Q: The target is preprotein translocase subunit SecA, with this sequence: MSLYKNWTDMVVKYVKEKGEDAFWDEYSKIEKGIYIEILSKHEEVVKTTIAELSKKHNGTEEFIMGFVDGINDSLNVQHDLETIEATTELTFDINLEKLYFNMLDAKAEYLFTLPQWDGIFSQDKRKEIEKEYKESKIVRNDNKVGRNDPCPCGSGKKYKKCCGK

The starting minibinder is: VKNERSEYFMKILMRALKYLMSQLKELMKSSGGPRKAIEEVRMEILELMEILIRMMERRRRRRRREERNQ

Here is the predicted structure of the unmutated complex.
């Protein structure tokens, strides 16, 4: 039985018994506390376990598994979430630009506005990532479809539907 | 602000839902599969979907209110 299964079970039970707002309030506090530490030490590759994080941040192992689930897509080397146990050594080799991007995509204002980002990215760099995020949403809509067709548009891509068909 | 929490929470729950559906498929492949385990996973999937549906309904009502007030 995996800790990921236990995290999933806990989410469903917690929301049923205490409500979505109570779940979110507890989860986001634990998550935020971990991110504050990680971003403060952003030059270090973090090696730890869920058991260690649980003890340090006063969260259950299931809540910490939720944090690992949330950051995994932003790691340079992703973990297999279904195989993680409380004592599994985890390496958080964070792609910080991707982490910031993913926090924007998740609309996690309480995370992407953390003052610890000031030691990582300038305001100009953060604006650049925000612009990239906004552009990625446009490309996923009509522009992405248009850009993938053979089109001689100014982007260096061929787009038959838009520019010369 | 509450819209941003809902979007992030929905991403978490959608990943959990995909995981549970994968587990259900694996259990159903088993010859003579554990009936109790299959039913437990099915029920958890339904409960999670109910939570997601309620969140999506609240998001739709909130968007309608914002459009009306703008």
């Amino acid at each position: 039985m995996s800790l990921y299964k236990n995290w999933t079970d806990m989410v469903v039970k917690y929301v049923k018994e205490k409500g979505e707002d109570a779940f979110w309030d507890e989860y986001s506090k634990i998550e935020k506390g971990i991110y504050i530490e990680i971003l403060s030490k952003h030059e270090e590759v973090v090696k730890t376990t869920i058991a260690e994080l649980s003890k340090k941040h006063n969260g259950t192992e299931e809540f910490i598994m939720g944090f690992v689930d949330g950051i995994n897509d932003s790691l340079n080397v992703q973990h297999d979430l279904e195989t993680i146990e409380a004592t599994t050594e985890l390496t958080f080799d964070i792609n910080l630009e991707k982490l910031y991007f993913n926090m924007l995509d998740a609309k996690a204002e309480y995370l992407f506005t953390l003052p610890q980002w000031d030691g990582i990215f300038s305001q100009d760099k953060r604006k650049e990532i925000e612009k990239e995020y906004k552009e990625s949403k446009i490309v996923r809509n009509d522009n992405k479809v248009g850009r993938n067709d053979p089109c001689p548009c100014g982007s260096g891509k061929k787009y038959k539907k838009c520019c010369g068909k | 602000v509450k819209n941003e929490r809902s979007e992030y929470f929905m991403k978490i729950l959608m990943r959990a839902l995909k995981y549970l559906m994968s587990q259900l498929k694996e259990l159903m492949k088993s010859s003579g599969g554990p009936r109790k385990a299959i039913e437990e996973v099915r029920m958890e999937i339904l409960e999670l979907m109910e939570i997601l549906i309620r969140m999506m309904e609240r998001r739709r009502r909130r968007r309608r209110r914002e459009e009306r007030n703008q």

Every structure and outcome here is computed, with no binding measured in an experiment.

Q: In the binder's second helix, Glu47 forms a salt bridge with target Lys16. What does p.Glu47Lys do?

A: Predicted affinity is lower, and the complex cannot be modelled reliably. Putting a positive charge opposite Lys16 probably turns attraction into repulsion. The starting design remains the baseline, the best design so far.

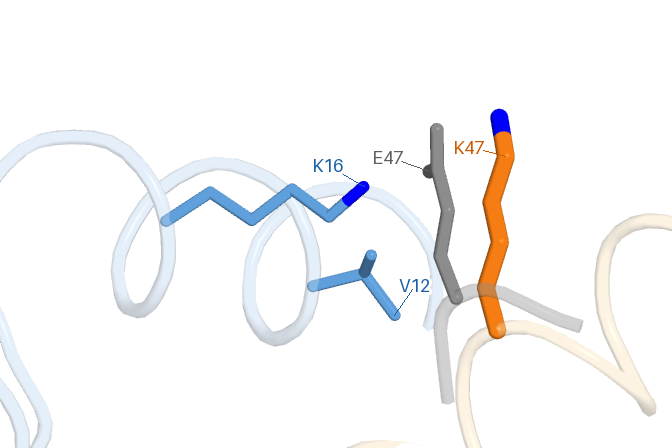
The p.Glu47Lys site, with the old side chain gray, the new one orange, and target Val12 and Lys16 blue. Here and below, any dashes link polar atoms that lie close in one sampled model; only those that persist from model to model count as bonds in the text.

Q: Arg5, in the binder's first helix, lies against target Trp24 and pairs with Asp25. What about p.Arg5Met?

A: The modelled interaction gets stronger, making this the baseline. Met5 gives up the salt bridge but stays against Trp24, whose ring probably suits a flexible, nonpolar neighbour. Elsewhere, binder Arg58 switches from target Glu20 to Asp21, and binder Arg54 takes over Glu20.

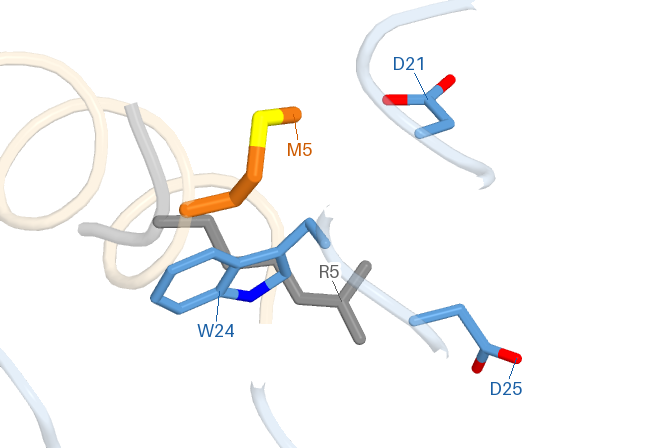
The p.Arg5Met site with target Asp21, Trp24 and Asp25.

Q: How do p.Asn3Ile, p.Glu4Tyr and p.Lys11His fare together? Asn3 has no lasting contact. Glu4 touches target Lys107 and the like-charged Glu109, and hydrogen bonds to the backbone of Glu109 and Tyr110. Lys11 meets target Asp105 and Ala106, forming a salt bridge with the aspartate.

A: They are predicted to weaken binding and are dropped. Tyr4 keeps only Lys107, while Ile3 and His11 have no stable partner. A looser hold on this part of the target may be responsible, but no single mutation can be blamed.

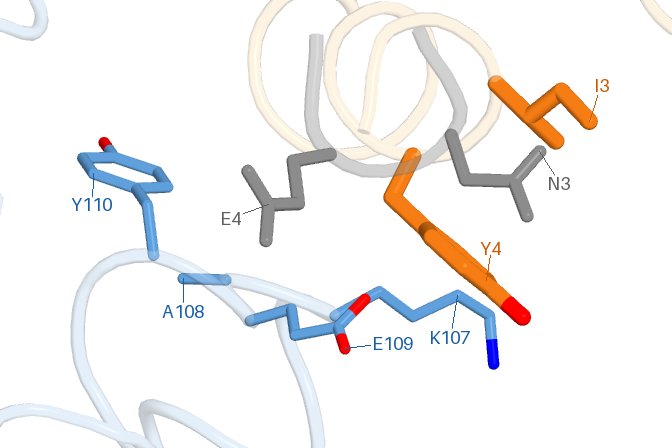
The p.Glu4Tyr and p.Asn3Ile sites with target Lys107 through Tyr110.

Q: Binder Tyr19 rests on target Tyr4, Lys5 and Glu82, Leu20 on Lys5 and Thr8, and Glu47 on Val12 beside its Lys16 salt bridge. What follows from p.Tyr19Thr, p.Leu20Trp and p.Glu47Phe?

A: Predicted affinity is far lower, with no trustworthy placement of the binder, so the baseline stands. Removing one ring while adding bulk elsewhere may spoil the fit.

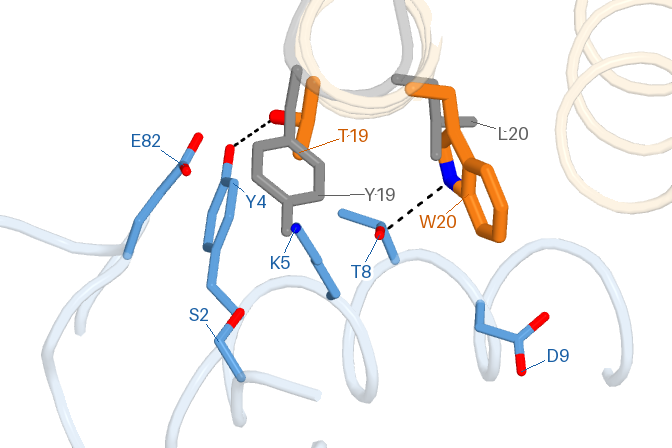
The p.Tyr19Thr and p.Leu20Trp sites with target Tyr4, Lys5, Thr8 and Glu82.

Q: Another variant combines p.Phe9Met, p.Arg15Lys and p.Gln23Arg. Phe9 contacts target Val11, Val15, Glu20, Phe23 and Trp24; Arg15 pairs with Asp69 and Asp73; Gln23 grazes Lys5. What happens?

A: Predicted affinity is higher, and all three are carried forward. Met9 sits against target Phe23 and Trp24. Lys15 keeps the Asp73 salt bridge and hydrogen bonds to the Asp69 backbone, while Arg23 leans on Lys5. Binder Tyr19 also reaches target Thr8, though binder Glu44 loses its bridge to Lys5. Flexible methionine may let the helix settle better, but the credit belongs to the set.

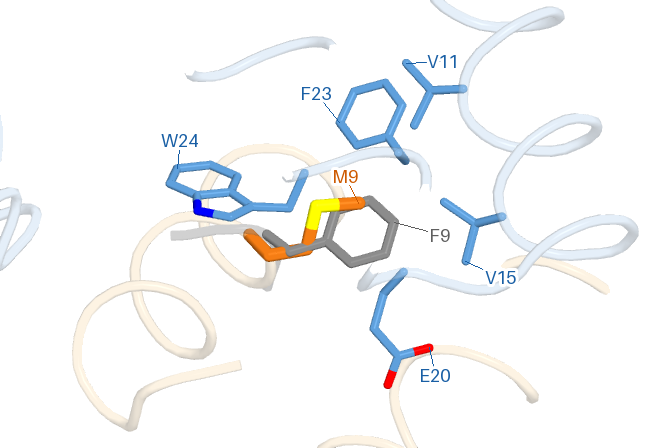
The p.Phe9Met site with target Val11, Val15, Phe23 and Trp24, the old binder overlaid on the new pose.

Q: Glu44, in the binder's second helix, touches target Val12 and the similarly negative Asp9. What is the effect of p.Glu44Leu?

A: This mutation is predicted to strengthen binding and joins the baseline. Leu44 nestles against target Val12 and Lys13, likely replacing repulsion with nonpolar packing. Binder Arg23 now pairs with Asp9, although binder Lys15 loses its bridge to Asp73.

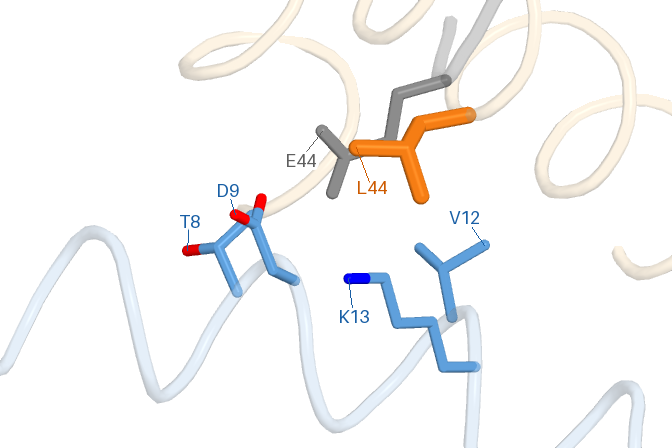
The p.Glu44Leu site with target Asp9, Val12 and Lys13.

Q: Binder Lys11 bridges to target Asp105 and touches Ala106. How does p.Lys11Phe compare?

A: Predicted affinity is about the same, so lysine stays. Phe11 keeps Ala106, binder Tyr8 gains target Leu111, and binder Glu4 loses its hydrogen bond to Tyr110. Added packing may offset the lost polar contacts.

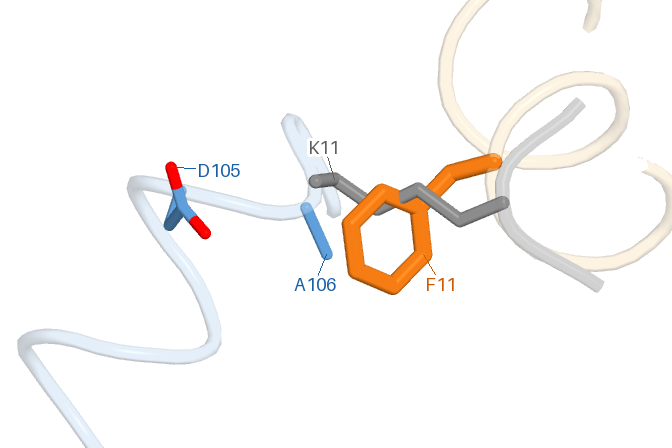
The p.Lys11Phe site with target Asp105 and Ala106.

Q: What about p.Met5Trp, p.Tyr8His and p.Leu44Trp? Met5 touches target Trp24, and Leu44 touches Val12 and Lys13. Tyr8 lies among Trp24, Ala106, Ala108 and Tyr110 and hydrogen bonds to Glu31.

A: The modelled interaction gets much weaker, and the variant is discarded. Trp5 adds target Glu20 and Asp21, Trp44 keeps leucine's partners, and His8 retains the Glu31 hydrogen bond but loses Ala108. The contacts hardly explain so large a drop; the smaller ring may fill its site poorly, or the tryptophans may crowd theirs.

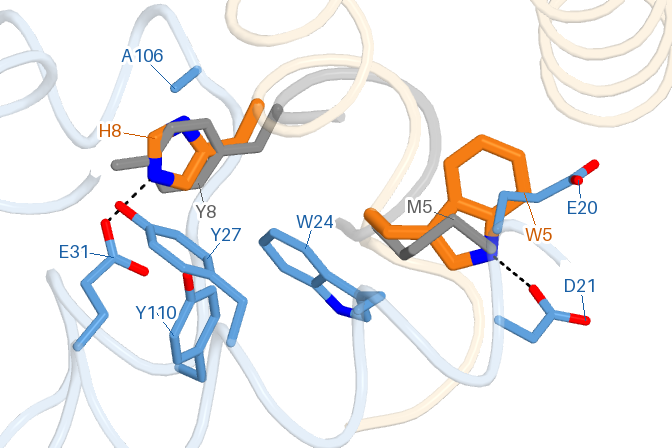
The p.Tyr8His and p.Met5Trp sites with target Asp21, Trp24, Glu31, Ala106 and Tyr110.

Q: Binder Glu4 lies by target Glu109 and bonds to the Tyr110 backbone, Leu13 brushes Val11, and Leu44 covers Val12 and Lys13. What comes of p.Glu4Leu, p.Leu13Arg and p.Leu44Pro?

A: Binding is predicted to weaken sharply, and no dependable pose emerges. Proline can distort the second helix, and arginine brings charge toward a nonpolar patch, so either could contribute. None is kept.

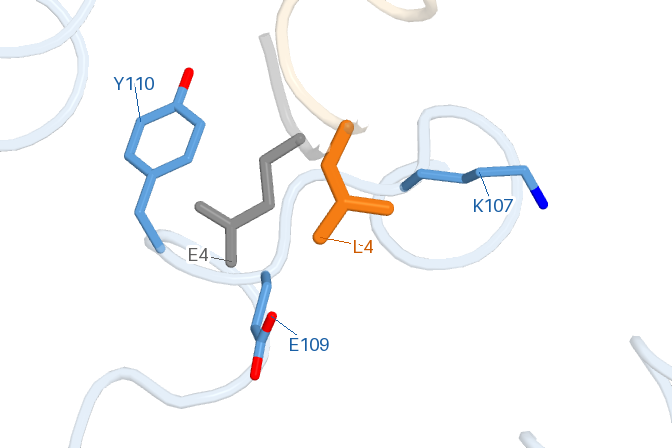
The p.Glu4Leu site with target Lys107, Glu109 and Tyr110.

Q: Binder Glu47 still lies against target Lys16 and pairs with it. What does p.Glu47Trp give?

A: Much lower predicted affinity, so glutamate stays. Trp47 touches target Val12, Val15 and Lys16 but has no salt bridge. Farther away, binder Tyr8 loses target Ala106 and Ala108, and binder Tyr19 loses Glu82. The large ring probably shifts the binder, trading distant contacts for local ones.

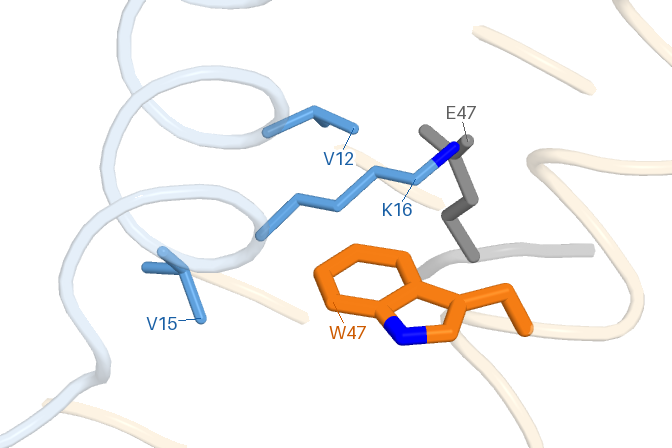
The p.Glu47Trp site with target Val12, Val15 and Lys16.

Q: In the binder's first helix, Glu7 contacts target Lys107, while Leu13 and Ala16 only skim Val11 and Thr8, respectively. How do p.Glu7Met, p.Leu13Phe and p.Ala16Val fare?

A: Together they make the modelled interaction stronger and form the new baseline. Phe13 fits against target Val11, Val15 and Phe23, Val16 meets Thr8 and Val11, and binder Ile12 gains Trp24. Met7 scarcely reaches Lys107. Larger nonpolar side chains plausibly fill spare room, though these mutations are not tested separately.

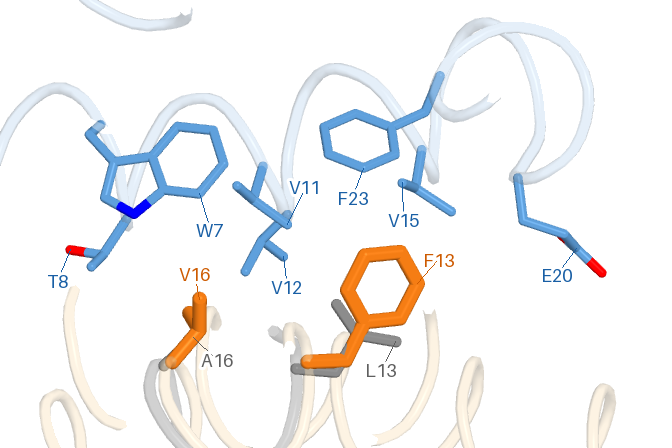
The p.Leu13Phe and p.Ala16Val sites with target Thr8, Val11, Val15 and Phe23.

Q: On this baseline, binder Lys11 holds target Asp105 by a salt bridge and a backbone hydrogen bond. What does p.Lys11Phe do here?

A: Again predicted affinity is essentially unchanged, and lysine is retained. Phe11 touches target Ala106 and binder Tyr8 gains Leu111, while binder Ile12 loses Trp24. The Asp105 salt bridge appears replaceable.

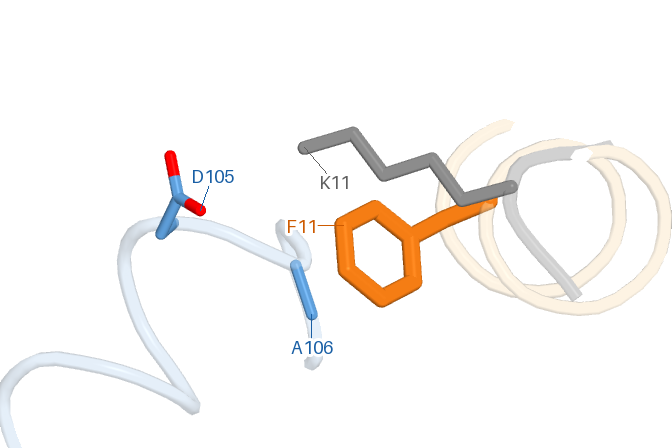
The p.Lys11Phe site beside target Asp105 and Ala106.

Q: Binder Ile12 sits among target Trp7, Trp24 and Tyr27, Leu44 lies on Val12 and Lys13, and Arg54 pairs with Glu20. What about p.Ile12Ala, p.Leu44Tyr and p.Arg54Ala?

A: The combination is predicted to weaken binding greatly and is set aside. Neither alanine holds a target contact, while Tyr44 adds target Asp9 and a hydrogen bond to Lys13. A gap among the aromatic rings and the missing Glu20 salt bridge are plausible causes, with tyrosine's share unknown.

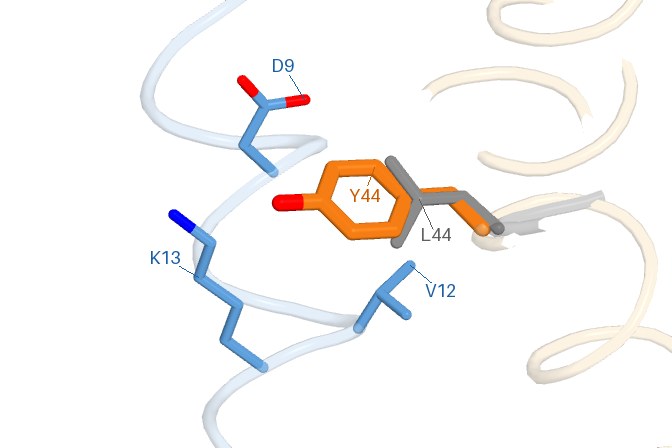
The p.Leu44Tyr site with target Asp9, Val12 and Lys13, the old binder overlaid on the new pose.

Q: Met21, in the binder's first helix, has no persistent target contact. What happens with p.Met21Lys?

A: The modelled interaction holds level, and the baseline stays. Lys21 also has no partner, which likely explains why its charge matters little.

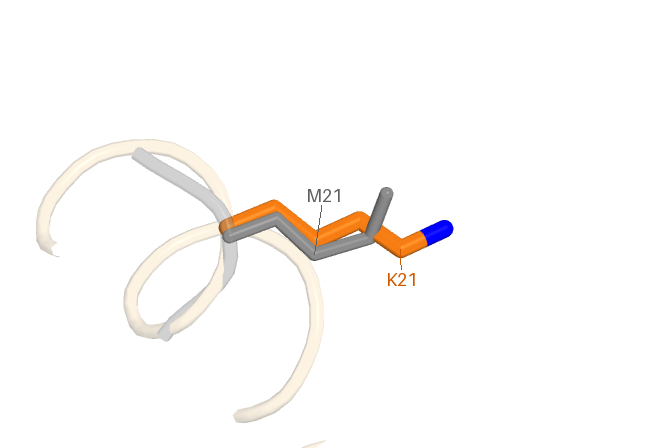
The p.Met21Lys site, with no target residue near enough to show.

Q: Glu26, farther along that helix, also lacks a stable target contact. And p.Glu26Ala?

A: No real change in affinity is predicted, so it is not adopted. Ala26 stays clear of the target, and alanine generally suits a helix.

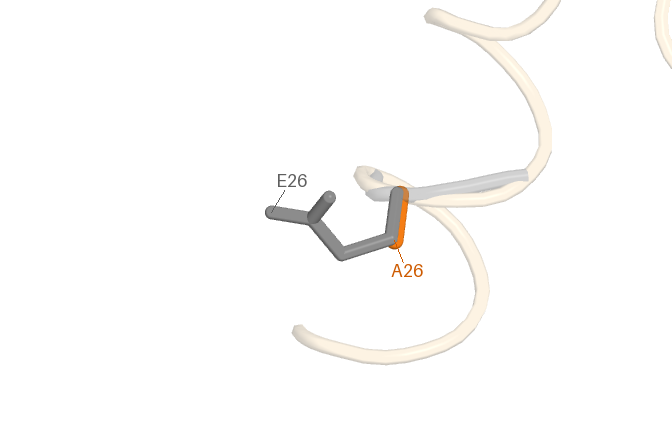
The p.Glu26Ala site, with no target residue within drawing range.

Q: Glu50, in the binder's second helix, has no regular target partner either. What does p.Glu50Pro do?

A: Predicted affinity is lower, and the mutation is left out. Pro50 makes no lasting contact, but binder Met55 loses target Glu20 and binder Ile12 loses Trp24. Proline cannot donate a backbone hydrogen bond, so it probably bends the helix and displaces other side chains.

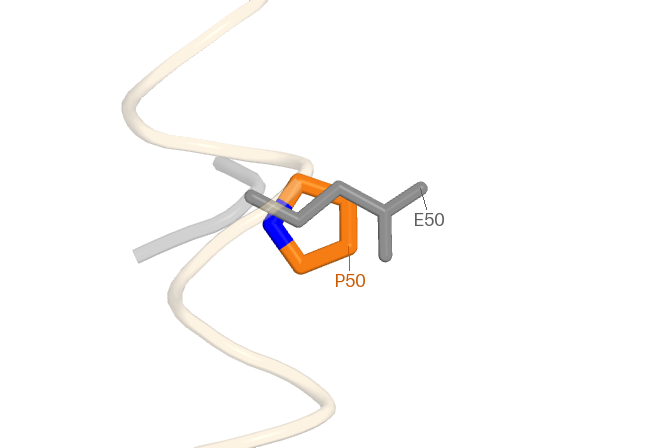
The p.Glu50Pro site, the old binder overlaid on the new pose, with no target residue near enough to show.

Q: Binder Phe13 contacts target Val11, Val15 and Phe23; Tyr19 contacts Tyr4, Lys5, Thr8 and Glu82; Leu44 contacts Val12 and Lys13. What results from p.Phe13Gln, p.Tyr19Phe and p.Leu44His?

A: The modelled interaction gets far weaker, so the baseline is kept. Phe19 preserves tyrosine's partners, but Gln13 only grazes the target valines, and His44 abandons Val12 and Lys13 to hydrogen bond with Asp9. Lost nonpolar packing at binder positions 13 and 44 seems the likeliest explanation.

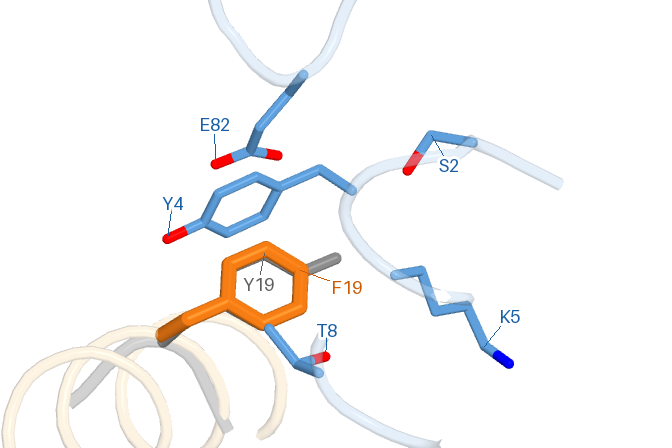
The p.Tyr19Phe site with target Tyr4, Lys5, Thr8 and Glu82.

Q: Binder Glu4 now touches target Lys107, Glu47 pairs with Lys16, and Met55 rests on Glu20. What about p.Glu4Tyr, p.Glu47Thr and p.Met55Val?

A: Predicted affinity stays roughly where it is, and the variant is not taken up. Tyr4 spreads over target Lys107, Glu109 and Tyr110, Thr47 touches Val12 and Lys16, and Val55 keeps Glu20. The Lys16 salt bridge thus seems dispensable here, perhaps because threonine is small or because new packing compensates.

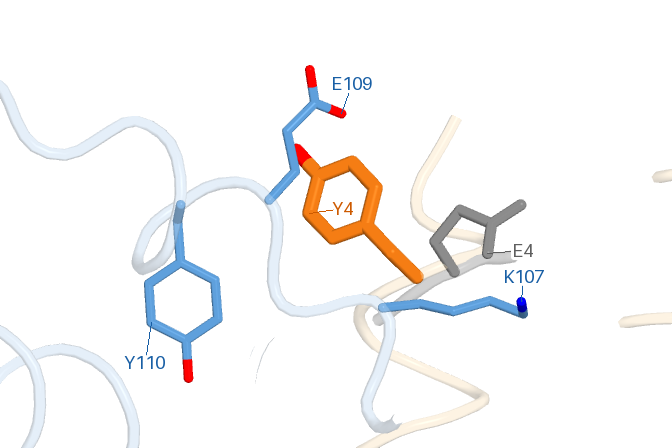
The p.Glu4Tyr site with target Lys107, Glu109 and Tyr110.

Q: Which design is best overall?

A: The one carrying p.Arg5Met, p.Glu7Met, p.Phe9Met, p.Leu13Phe, p.Arg15Lys, p.Ala16Val, p.Gln23Arg and p.Glu44Leu. Its predicted affinity is far higher than the starting design's, and its interface is modelled with confidence.

Its sequence is: VKNEMSMYMMKIFMKVLKYLMSRLKELMKSSGGPRKAIEEVRMLILELMEILIRMMERRRRRRRREERNQ

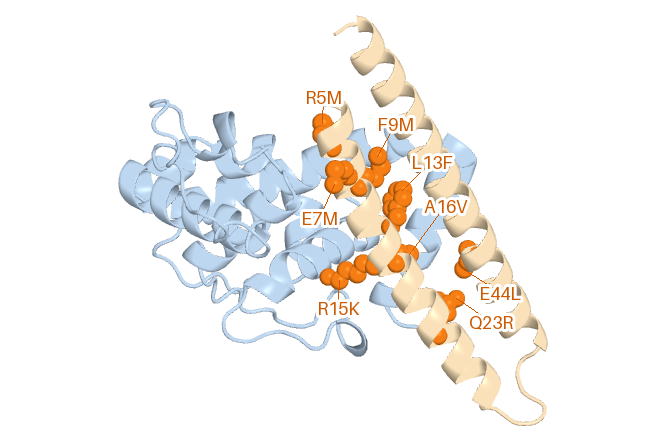
The whole final complex, target pale blue and binder pale orange, with side chains that differ from the start as orange spheres.

Q: What does this target want from a binder?

A: The predictions favor a nonpolar face on the first helix: Met5, Met9 and Ile12 around target Trp24, with Phe13 and Val16 over the patch formed by Thr8, Val11, Val15 and Phe23. Binder Tyr8 and Tyr19 flank it, reaching target Glu31 and Tyr4, respectively. On the second helix, they favor leucine at 44, with Leu48 and Ile51 also covering the target's valines. Around the edges, binder Lys15, Arg23, Arg54 and Arg58 meet target Asp69, Asp9, Glu20 and Asp21, and Glu47 meets Lys16. Only the preferences at 5, 44 and 47 rest on single mutations; the rest come from combinations or contacts. Binder positions 11, 21 and 26 tolerate some change.

The predictions disfavor positive charge or a large ring at binder position 47, negative charge at 44, and proline within the second helix. With less certainty, they also argue against rings at 44, polar residues at 13, and smaller side chains at 8, 12 or 54.